The surface covered by this nanobody lay where helices, strands and loops meet on a lasso peptide biosynthesis B2 protein from Nonomuraea. It offered oily side chains, a few arginines and exposed backbone. All structures and binding effects described here were computed, and none was measured.

The target, possibly one domain of the full protein: MTSHMALPPLEHRLTLAHRLSAVIAHLLAAALIRLPFRLLSRVLGMVGRWCRHAATPTQARIAAEAARWAGHWMPGRAACLENAVAAMLTAAVRGRRVHVCIGARTQPYAAHAWIETTSGASGEPYHPDRPYHLLLRI

The starting nanobody: QVQLVESGGGLVQPGGSLRLSCAASGFDFDYTAFNWYRQVPGQGLEWVTSIFEGFSPLYADSVKGRFTVSRDNPKSTVSLQMNSLKPEDTGVYYCMAYDIGGDNVRHWGQGTQVTVSS

Computed backbone of the complex, before any changes:
Amino acid sequence: MTSHMALPPLEHRLTLAHRLSAVIAHLLAAALIRLPFRLLSRVLGMVGRWCRHAATPTQARIAAEAARWAGHWMPGRAACLENAVAAMLTAAVRGRRVHVCIGARTQPYAAHAWIETTSGASGEPYHPDRPYHLLLRI
Amino acid sequence: QVQLVESGGGLVQPGGSLRLSCAASGFDFDYTAFNWYRQVPGQGLEWVTSIFEGFSPLYADSVKGRFTVSRDNPKSTVSLQMNSLKPEDTGVYYCMAYDIGGDNVRHWGQGTQVTVSS
Repeated sequence: MTSHMALPPLEHRLTLAHRLSAVIAHLLAAALIRLPFRLLSRVLGMVGRWCRHAATPTQARIAAEAARWAGHWMPGRAACLENAVAAMLTAAVRGRRVHVCIGARTQPYAAHAWIETTSGASGEPYHPDRPYHLLLRI
Repeated sequence: QVQLVESGGGLVQPGGSLRLSCAASGFDFDYTAFNWYRQVPGQGLEWVTSIFEGFSPLYADSVKGRFTVSRDNPKSTVSLQMNSLKPEDTGVYYCMAYDIGGDNVRHWGQGTQVTVSS
């Protein structure tokens, strides 16, 4: 038997540069989410405006996968907001604009943060059972 | 260490108004979503409204235009103004806090009774 439990195929193609930038992005994200939320939103908006190109769906997915991979190595438990901000920063260092989204569902209540392309393509795997209502898109 | 205490419930005639308050201590208001739920007799727990820093509040369709949620961060309170009350609004109203920046843990208050009756 040669099959083993493996990460999604895109993670197996992460370069060292993607991995290092995602770790740095997580450290920055951890610091940024200590800011008041209004200031965090302004900072993320400015980061998006500095990006010259919108990310493609593939670029957004790679950024999200790199951020989740890096989050597994961080001390403690990385919040979904930290992962989403880290994913945005990972794309932004390559000049690619994505948007941080926050949404909620109400029965049972849960909130989630993720990234999307400008056109609305999600950087996360499909989650069919409990859609989130969008609260904010940065 | 965290605490949620609701107040302001009572008996009111149809068409009347009440203002509920939720005193929330130990929470980081910048990263906590606050919610109101109600337990209607004979039914399950029903979501009423949500408020989070920087977002427009959300309302259940059954209360839109009649209820207004607000927050006072310096006083660590969340309020629910309920106008044009109907008998179907009767129930126990719970404040719930959800830490978006943390473990995704739901924190509930003890509830306050609202009764709308002639």

Residues are numbered sequentially along each chain rather than by an antibody scheme. Every mutation was in the binder, and each candidate was compared with the working design, the best one up to that point. Initially this was the starting nanobody, which had no reliable predicted placement on the target.

## Candidate 1: positions 55 and 106

Phenylalanine 55 to tyrosine in CDR2, with arginine 106 to lysine in CDR3, was predicted to be deleterious. One added a hydroxyl and the other kept a positive charge, but the binding position stayed too uncertain for contacts to explain the decline.

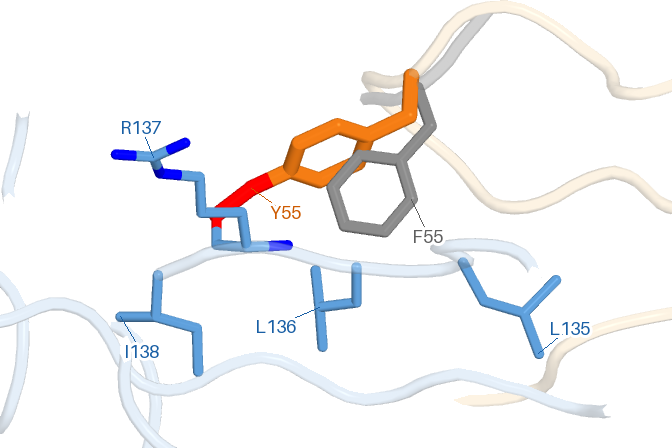
Phenylalanine 55 to tyrosine near target Leu135 and Leu136, with the old binder laid onto the new pose (old side chain gray, new orange, target residues blue). The close-ups each come from a single predicted structure, whose polar contacts are dashed; some don't hold up in repeat predictions, and the text doesn't count them.

## Candidate 2: positions 98 and 103

The prediction was deleterious for tyrosine 98 to lysine plus aspartate 103 to tyrosine. These made CDR3 more positive and relocated an aromatic ring, without yielding a dependable interface to interpret.

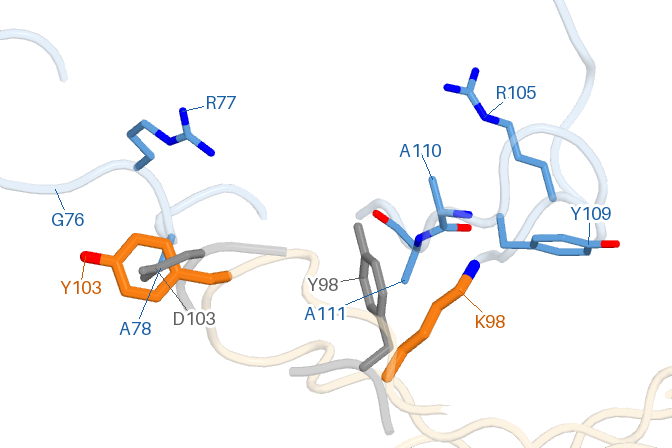
Tyrosine 98 to lysine and aspartate 103 to tyrosine, with target Arg77, Arg105 and Tyr109.

## Candidate 3: position 52

Phenylalanine 52 to valine was predicted to be deleterious. Valine offers less hydrophobic surface in CDR2, though no trustworthy contacts showed whether that mattered.

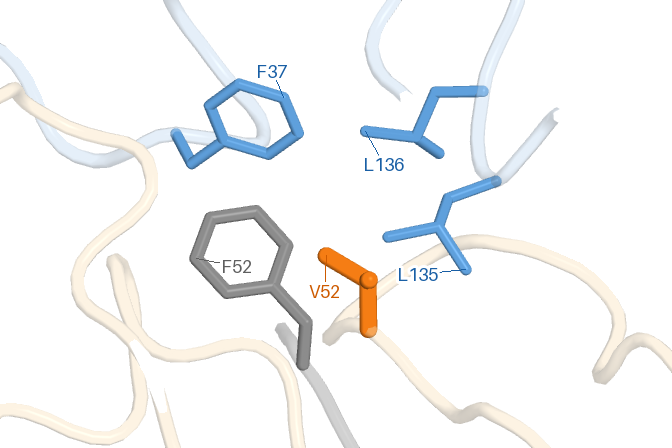
Phenylalanine 52 to valine, with target Phe37, Leu135 and Leu136.

## Candidate 4: positions 55 and 101

Pairing phenylalanine 55 to tyrosine with glycine 101 to glutamate also had a deleterious predicted effect. Tyr55 had now appeared in two setbacks, but never alone, and the docking remained unresolved.

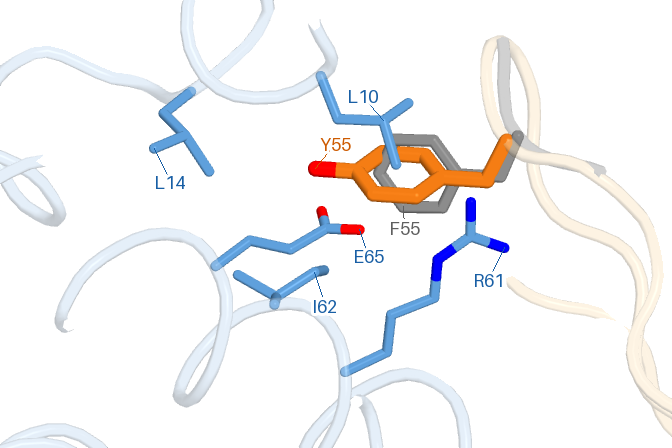
Phenylalanine 55 to tyrosine near target Leu10, Leu14 and Ile62, with the old binder laid onto the new pose.

## Candidate 5: positions 33 and 50

Alanine 33 to glutamate in CDR1 and serine 50 to asparagine in CDR2 were together predicted to be deleterious. Both put a larger, polar side chain in place of a small one, with no settled placement to reveal the cause.

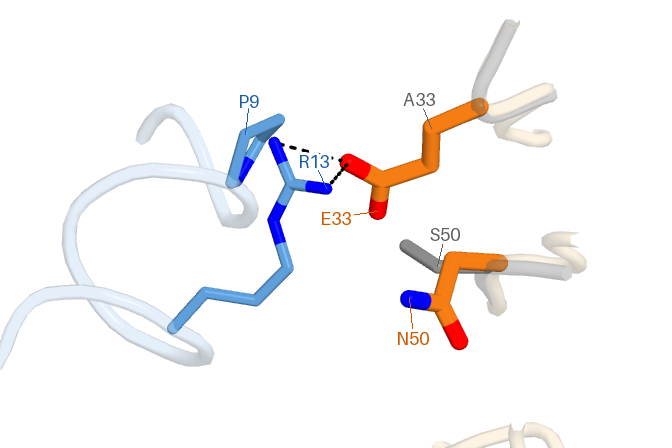
Alanine 33 to glutamate and serine 50 to asparagine near target Pro9 and Arg13, with the old binder laid onto the new pose.

## Candidate 6: positions 30 and 52

Aspartate 30 to proline, alongside phenylalanine 52 to tyrosine, came out deleterious in the prediction. Proline restricts the backbone and could have reshaped CDR1, but the model was too uncertain to say.

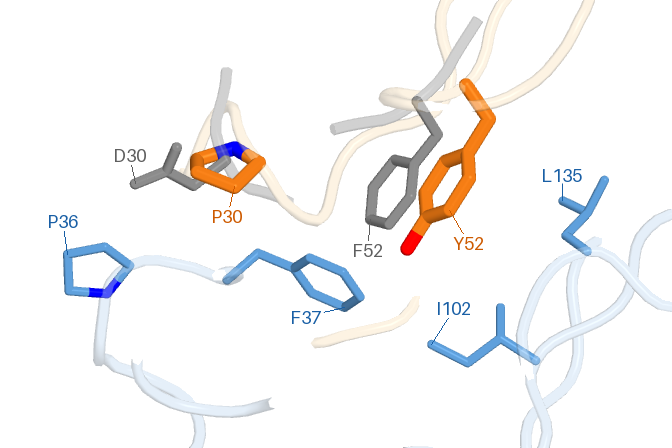
Aspartate 30 to proline and phenylalanine 52 to tyrosine, with target Pro36, Phe37 and Leu135.

## Candidate 7: positions 52 and 55

Phenylalanine 52 to leucine with phenylalanine 55 to histidine was predicted to be neutral. CDR2 tolerated the pair but still found no definite place on the target, and neither mutation was kept.

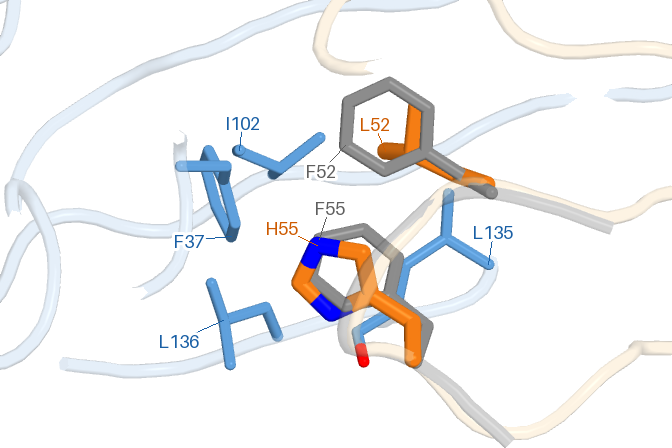
Phenylalanine 52 to leucine and phenylalanine 55 to histidine, with target Phe37, Leu135 and Leu136.

## Candidate 8: position 98

On its own, tyrosine 98 to glycine was predicted to be deleterious. Reliable contacts were again lacking, but both replacements of Tyr98 had accompanied a decline, suggesting that its ring was useful.

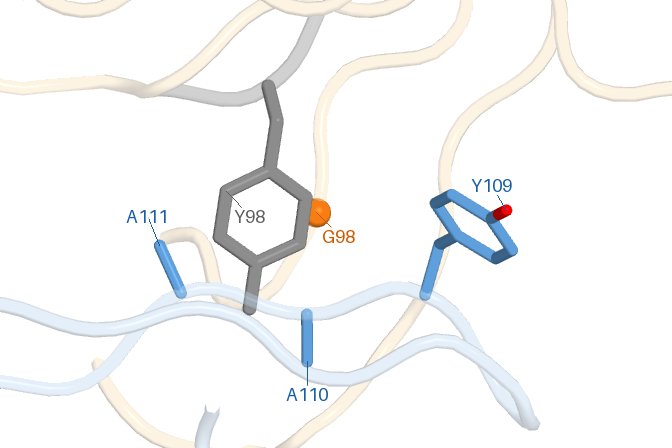
Tyrosine 98 to glycine, with target Tyr109, Ala110 and Ala111.

## Candidate 9: positions 100 and 104

The computed effect of isoleucine 100 to leucine and asparagine 104 to threonine was neutral. These mild CDR3 changes left the binding position undecided, and the starting nanobody remained the working design.

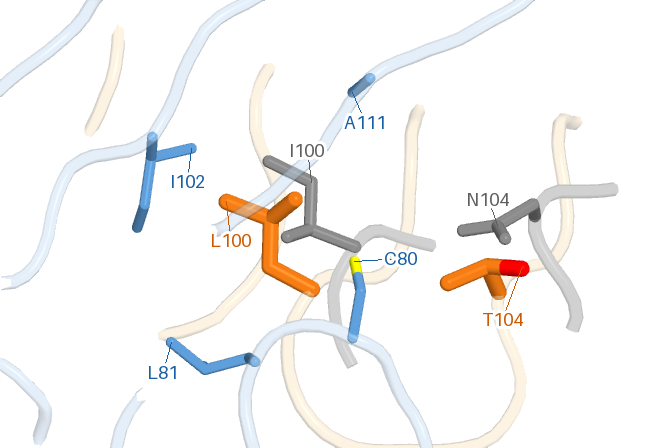
Isoleucine 100 to leucine and asparagine 104 to threonine, with target Cys80, Leu81, Ile102 and Ala111.

## Candidate 10: position 54

Glycine 54 to phenylalanine was predicted to be beneficial. The nanobody now had a credible placement, with the new CDR2 ring resting against target Phe37. Glycine has no side chain to bury, so this aromatic pairing probably supplied a missing anchor. The candidate became the working design.

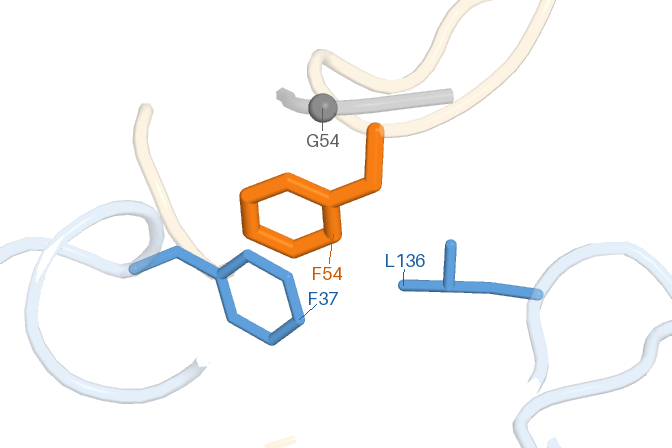
Glycine 54 to phenylalanine, with target Phe37 and Leu136.

## Candidate 11: position 33

Alanine 33 to tryptophan was predicted to be deleterious. Binder Ala33 had sat against target Tyr109, and tryptophan kept that contact while reaching Ala104, Ala111 and Leu135. Elsewhere, binder Asp30 gained a hydrogen bond to the target's Phe37 backbone, and binder Ile100 met target Leu81.

However, binder Met96 and Tyr98 lost their packing against target Tyr109, and the binder's framework Tyr37 lost its hydrogen bond to the target's Thr106 backbone. The bulky ring may have disturbed its neighbors' fit. Alanine stayed.

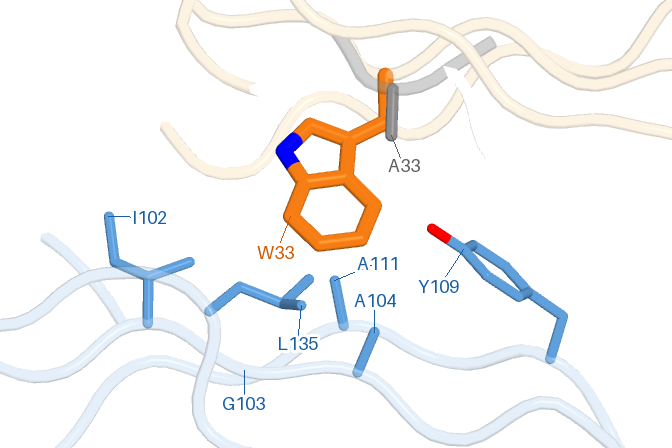
Alanine 33 to tryptophan, with target Ala104, Tyr109, Ala111 and Leu135.

## Candidate 12: positions 53 and 106

Glutamate 53 to aspartate, combined with arginine 106 to tyrosine, was predicted to be strongly deleterious. Binder Glu53 had only grazed target Arg38. Binder Arg106 had hydrogen-bonded to the target's Tyr109 backbone, despite lying near the like charge of target Arg105.

With both changed, the placement became unreliable again. Losing the arginine's bond was a plausible cause, though the shorter acid may have contributed. Both mutations were dropped.

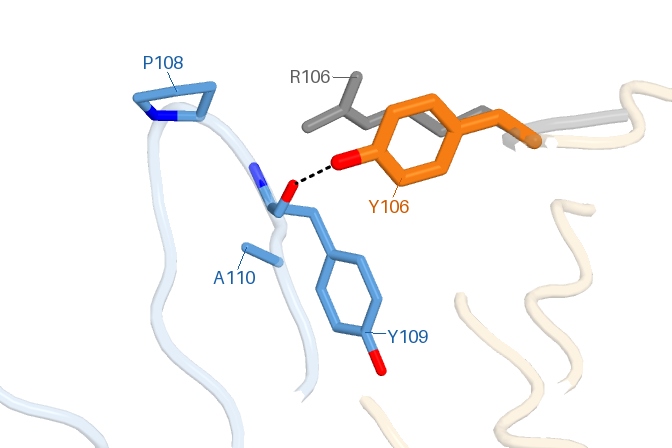
Arginine 106 to tyrosine, with target Pro108, Tyr109 and Ala110.

## Candidate 13: positions 52 and 101

For phenylalanine 52 to leucine together with glycine 101 to arginine, the prediction was beneficial. Binder Phe52 had made no consistent contact, and leucine just brushed target Tyr109 and Leu135. Binder Gly101 had only skimmed target Ile33 and Ala79. Arginine lay against target Ile33 and Leu81 and hydrogen-bonded to the Ile33 backbone, while its own backbone bonded to that of target Cys80.

Arginine's long hydrocarbon stem and polar tip seemed suited to oily residues beside exposed backbone, although its contribution was not isolated. Binder Asp30 also gained a hydrogen bond to the target's Phe37 backbone, while binder Ser50 and Phe55 picked up target Tyr109 and Leu136, respectively. Binder Leu58 lost target Leu135. Both mutations entered the working design.

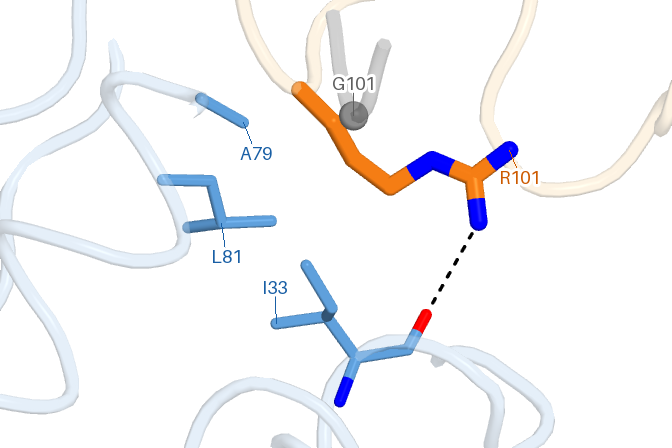
Glycine 101 to arginine, with target Ile33, Ala79 and Leu81.

## Candidate 14: positions 33 and 35

Alanine 33 to phenylalanine and asparagine 35 to tyrosine were jointly predicted to be highly deleterious. Both original CDR1 residues had touched target Tyr109. Binder Tyr35 still did, but Phe33 instead met target Ile102, Ala104, Ala111 and Leu135.

Binder Tyr37 exchanged its hydrogen bond to the target's Tyr109 backbone for packing, and binder Ile100 gained target Leu81. Binder Tyr98 lost target Tyr109 and Ala110. As with tryptophan, a large ring at position 33 coincided with Tyr98 losing contact, suggesting crowding, though Tyr35 could share the blame. The working design was unchanged.

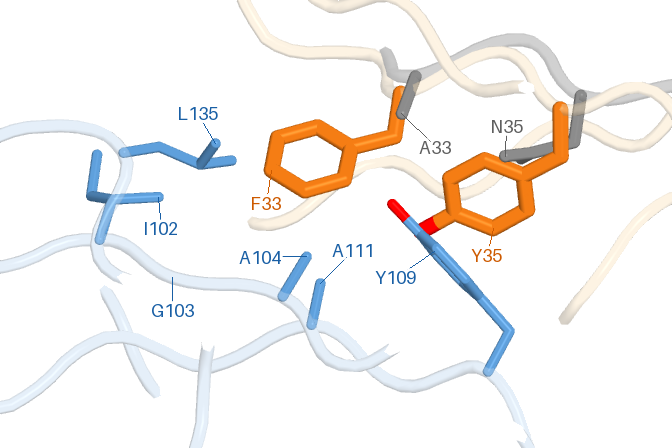
Alanine 33 to phenylalanine and asparagine 35 to tyrosine, with target Ile102, Tyr109, Ala111 and Leu135.

## Candidate 15: positions 30 and 102

Aspartate 30 to glutamate with glycine 102 to tyrosine was predicted to be strongly beneficial. The longer acid kept aspartate's packing and hydrogen bond at target Phe37 and also reached Pro36. Binder Gly102 had lightly touched target Ala79 and Cys80, whereas tyrosine settled against Ala79. Next door, binder Asp103 gained contact with target Cys80 and a hydrogen bond to His112.

Binder Tyr37 lost its bond to the target's Thr106 backbone, and binder Met96 and Arg106 lost packing against target Tyr109 and Pro108, respectively. The added contacts apparently outweighed these losses, though neither mutation could be credited separately. Both were kept.

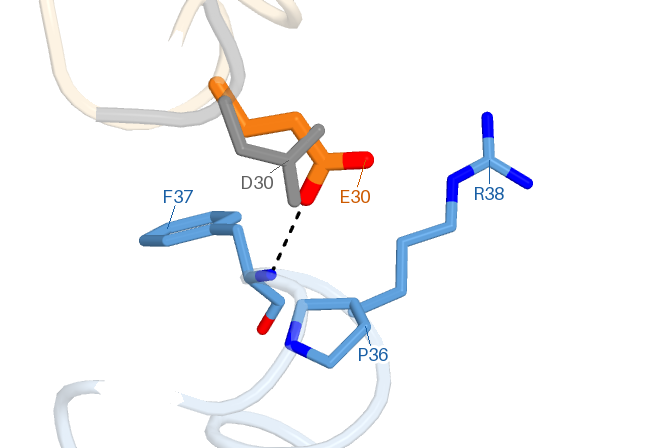
Aspartate 30 to glutamate, with target Pro36, Phe37 and Arg38.

## What the predictions favor

Candidate 15 was the best design overall, with a confidently modelled interface and a large predicted improvement over the start. It carried the mutations to Glu30, Leu52, Phe54, Arg101 and Tyr102.

Its sequence: QVQLVESGGGLVQPGGSLRLSCAASGFDFEYTAFNWYRQVPGQGLEWVTSILEFFSPLYADSVKGRFTVSRDNPKSTVSLQMNSLKPEDTGVYYCMAYDIRYDNVRHWGQGTQVTVSS

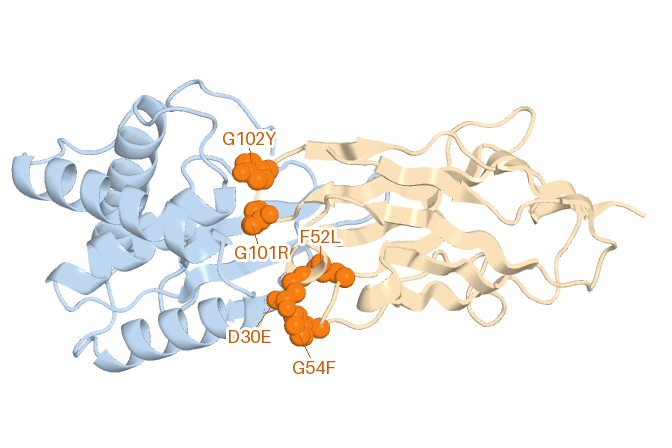
The final complex, with the target pale blue, the binder pale orange and side chains that differ from the start as orange spheres.

Around target Phe37, the predictions favored an aromatic ring at binder position 54, the only gain traced to a single mutation. Binder Tyr31 and Glu30 also packed there and hydrogen-bonded to the target's backbone.

Near target Ile33, Ala79 and Leu81, the preferred designs had substantial side chains in place of CDR3 glycines: a long hydrogen-bond donor at 101 and a ring at 102. Binder Asp103 supplied a polar partner for target His112.

Around target Tyr109, the predictions favored keeping compact residues at binder positions 33, 35 and 50, and a tyrosine at 98 lying along target Tyr109 to Ala111. Binder Tyr37 and Arg106 provided hydrogen bonds to the target's Tyr109 backbone. Hydrophobic binder Trp47, Phe55 and Ile100 covered target Thr106, Leu135 and Ile102, respectively.

The predictions argued against replacing binder Tyr98 and, less directly, Arg106. They also disfavored large rings at binder position 33, which touched more of the target but appeared to disrupt the fit around them.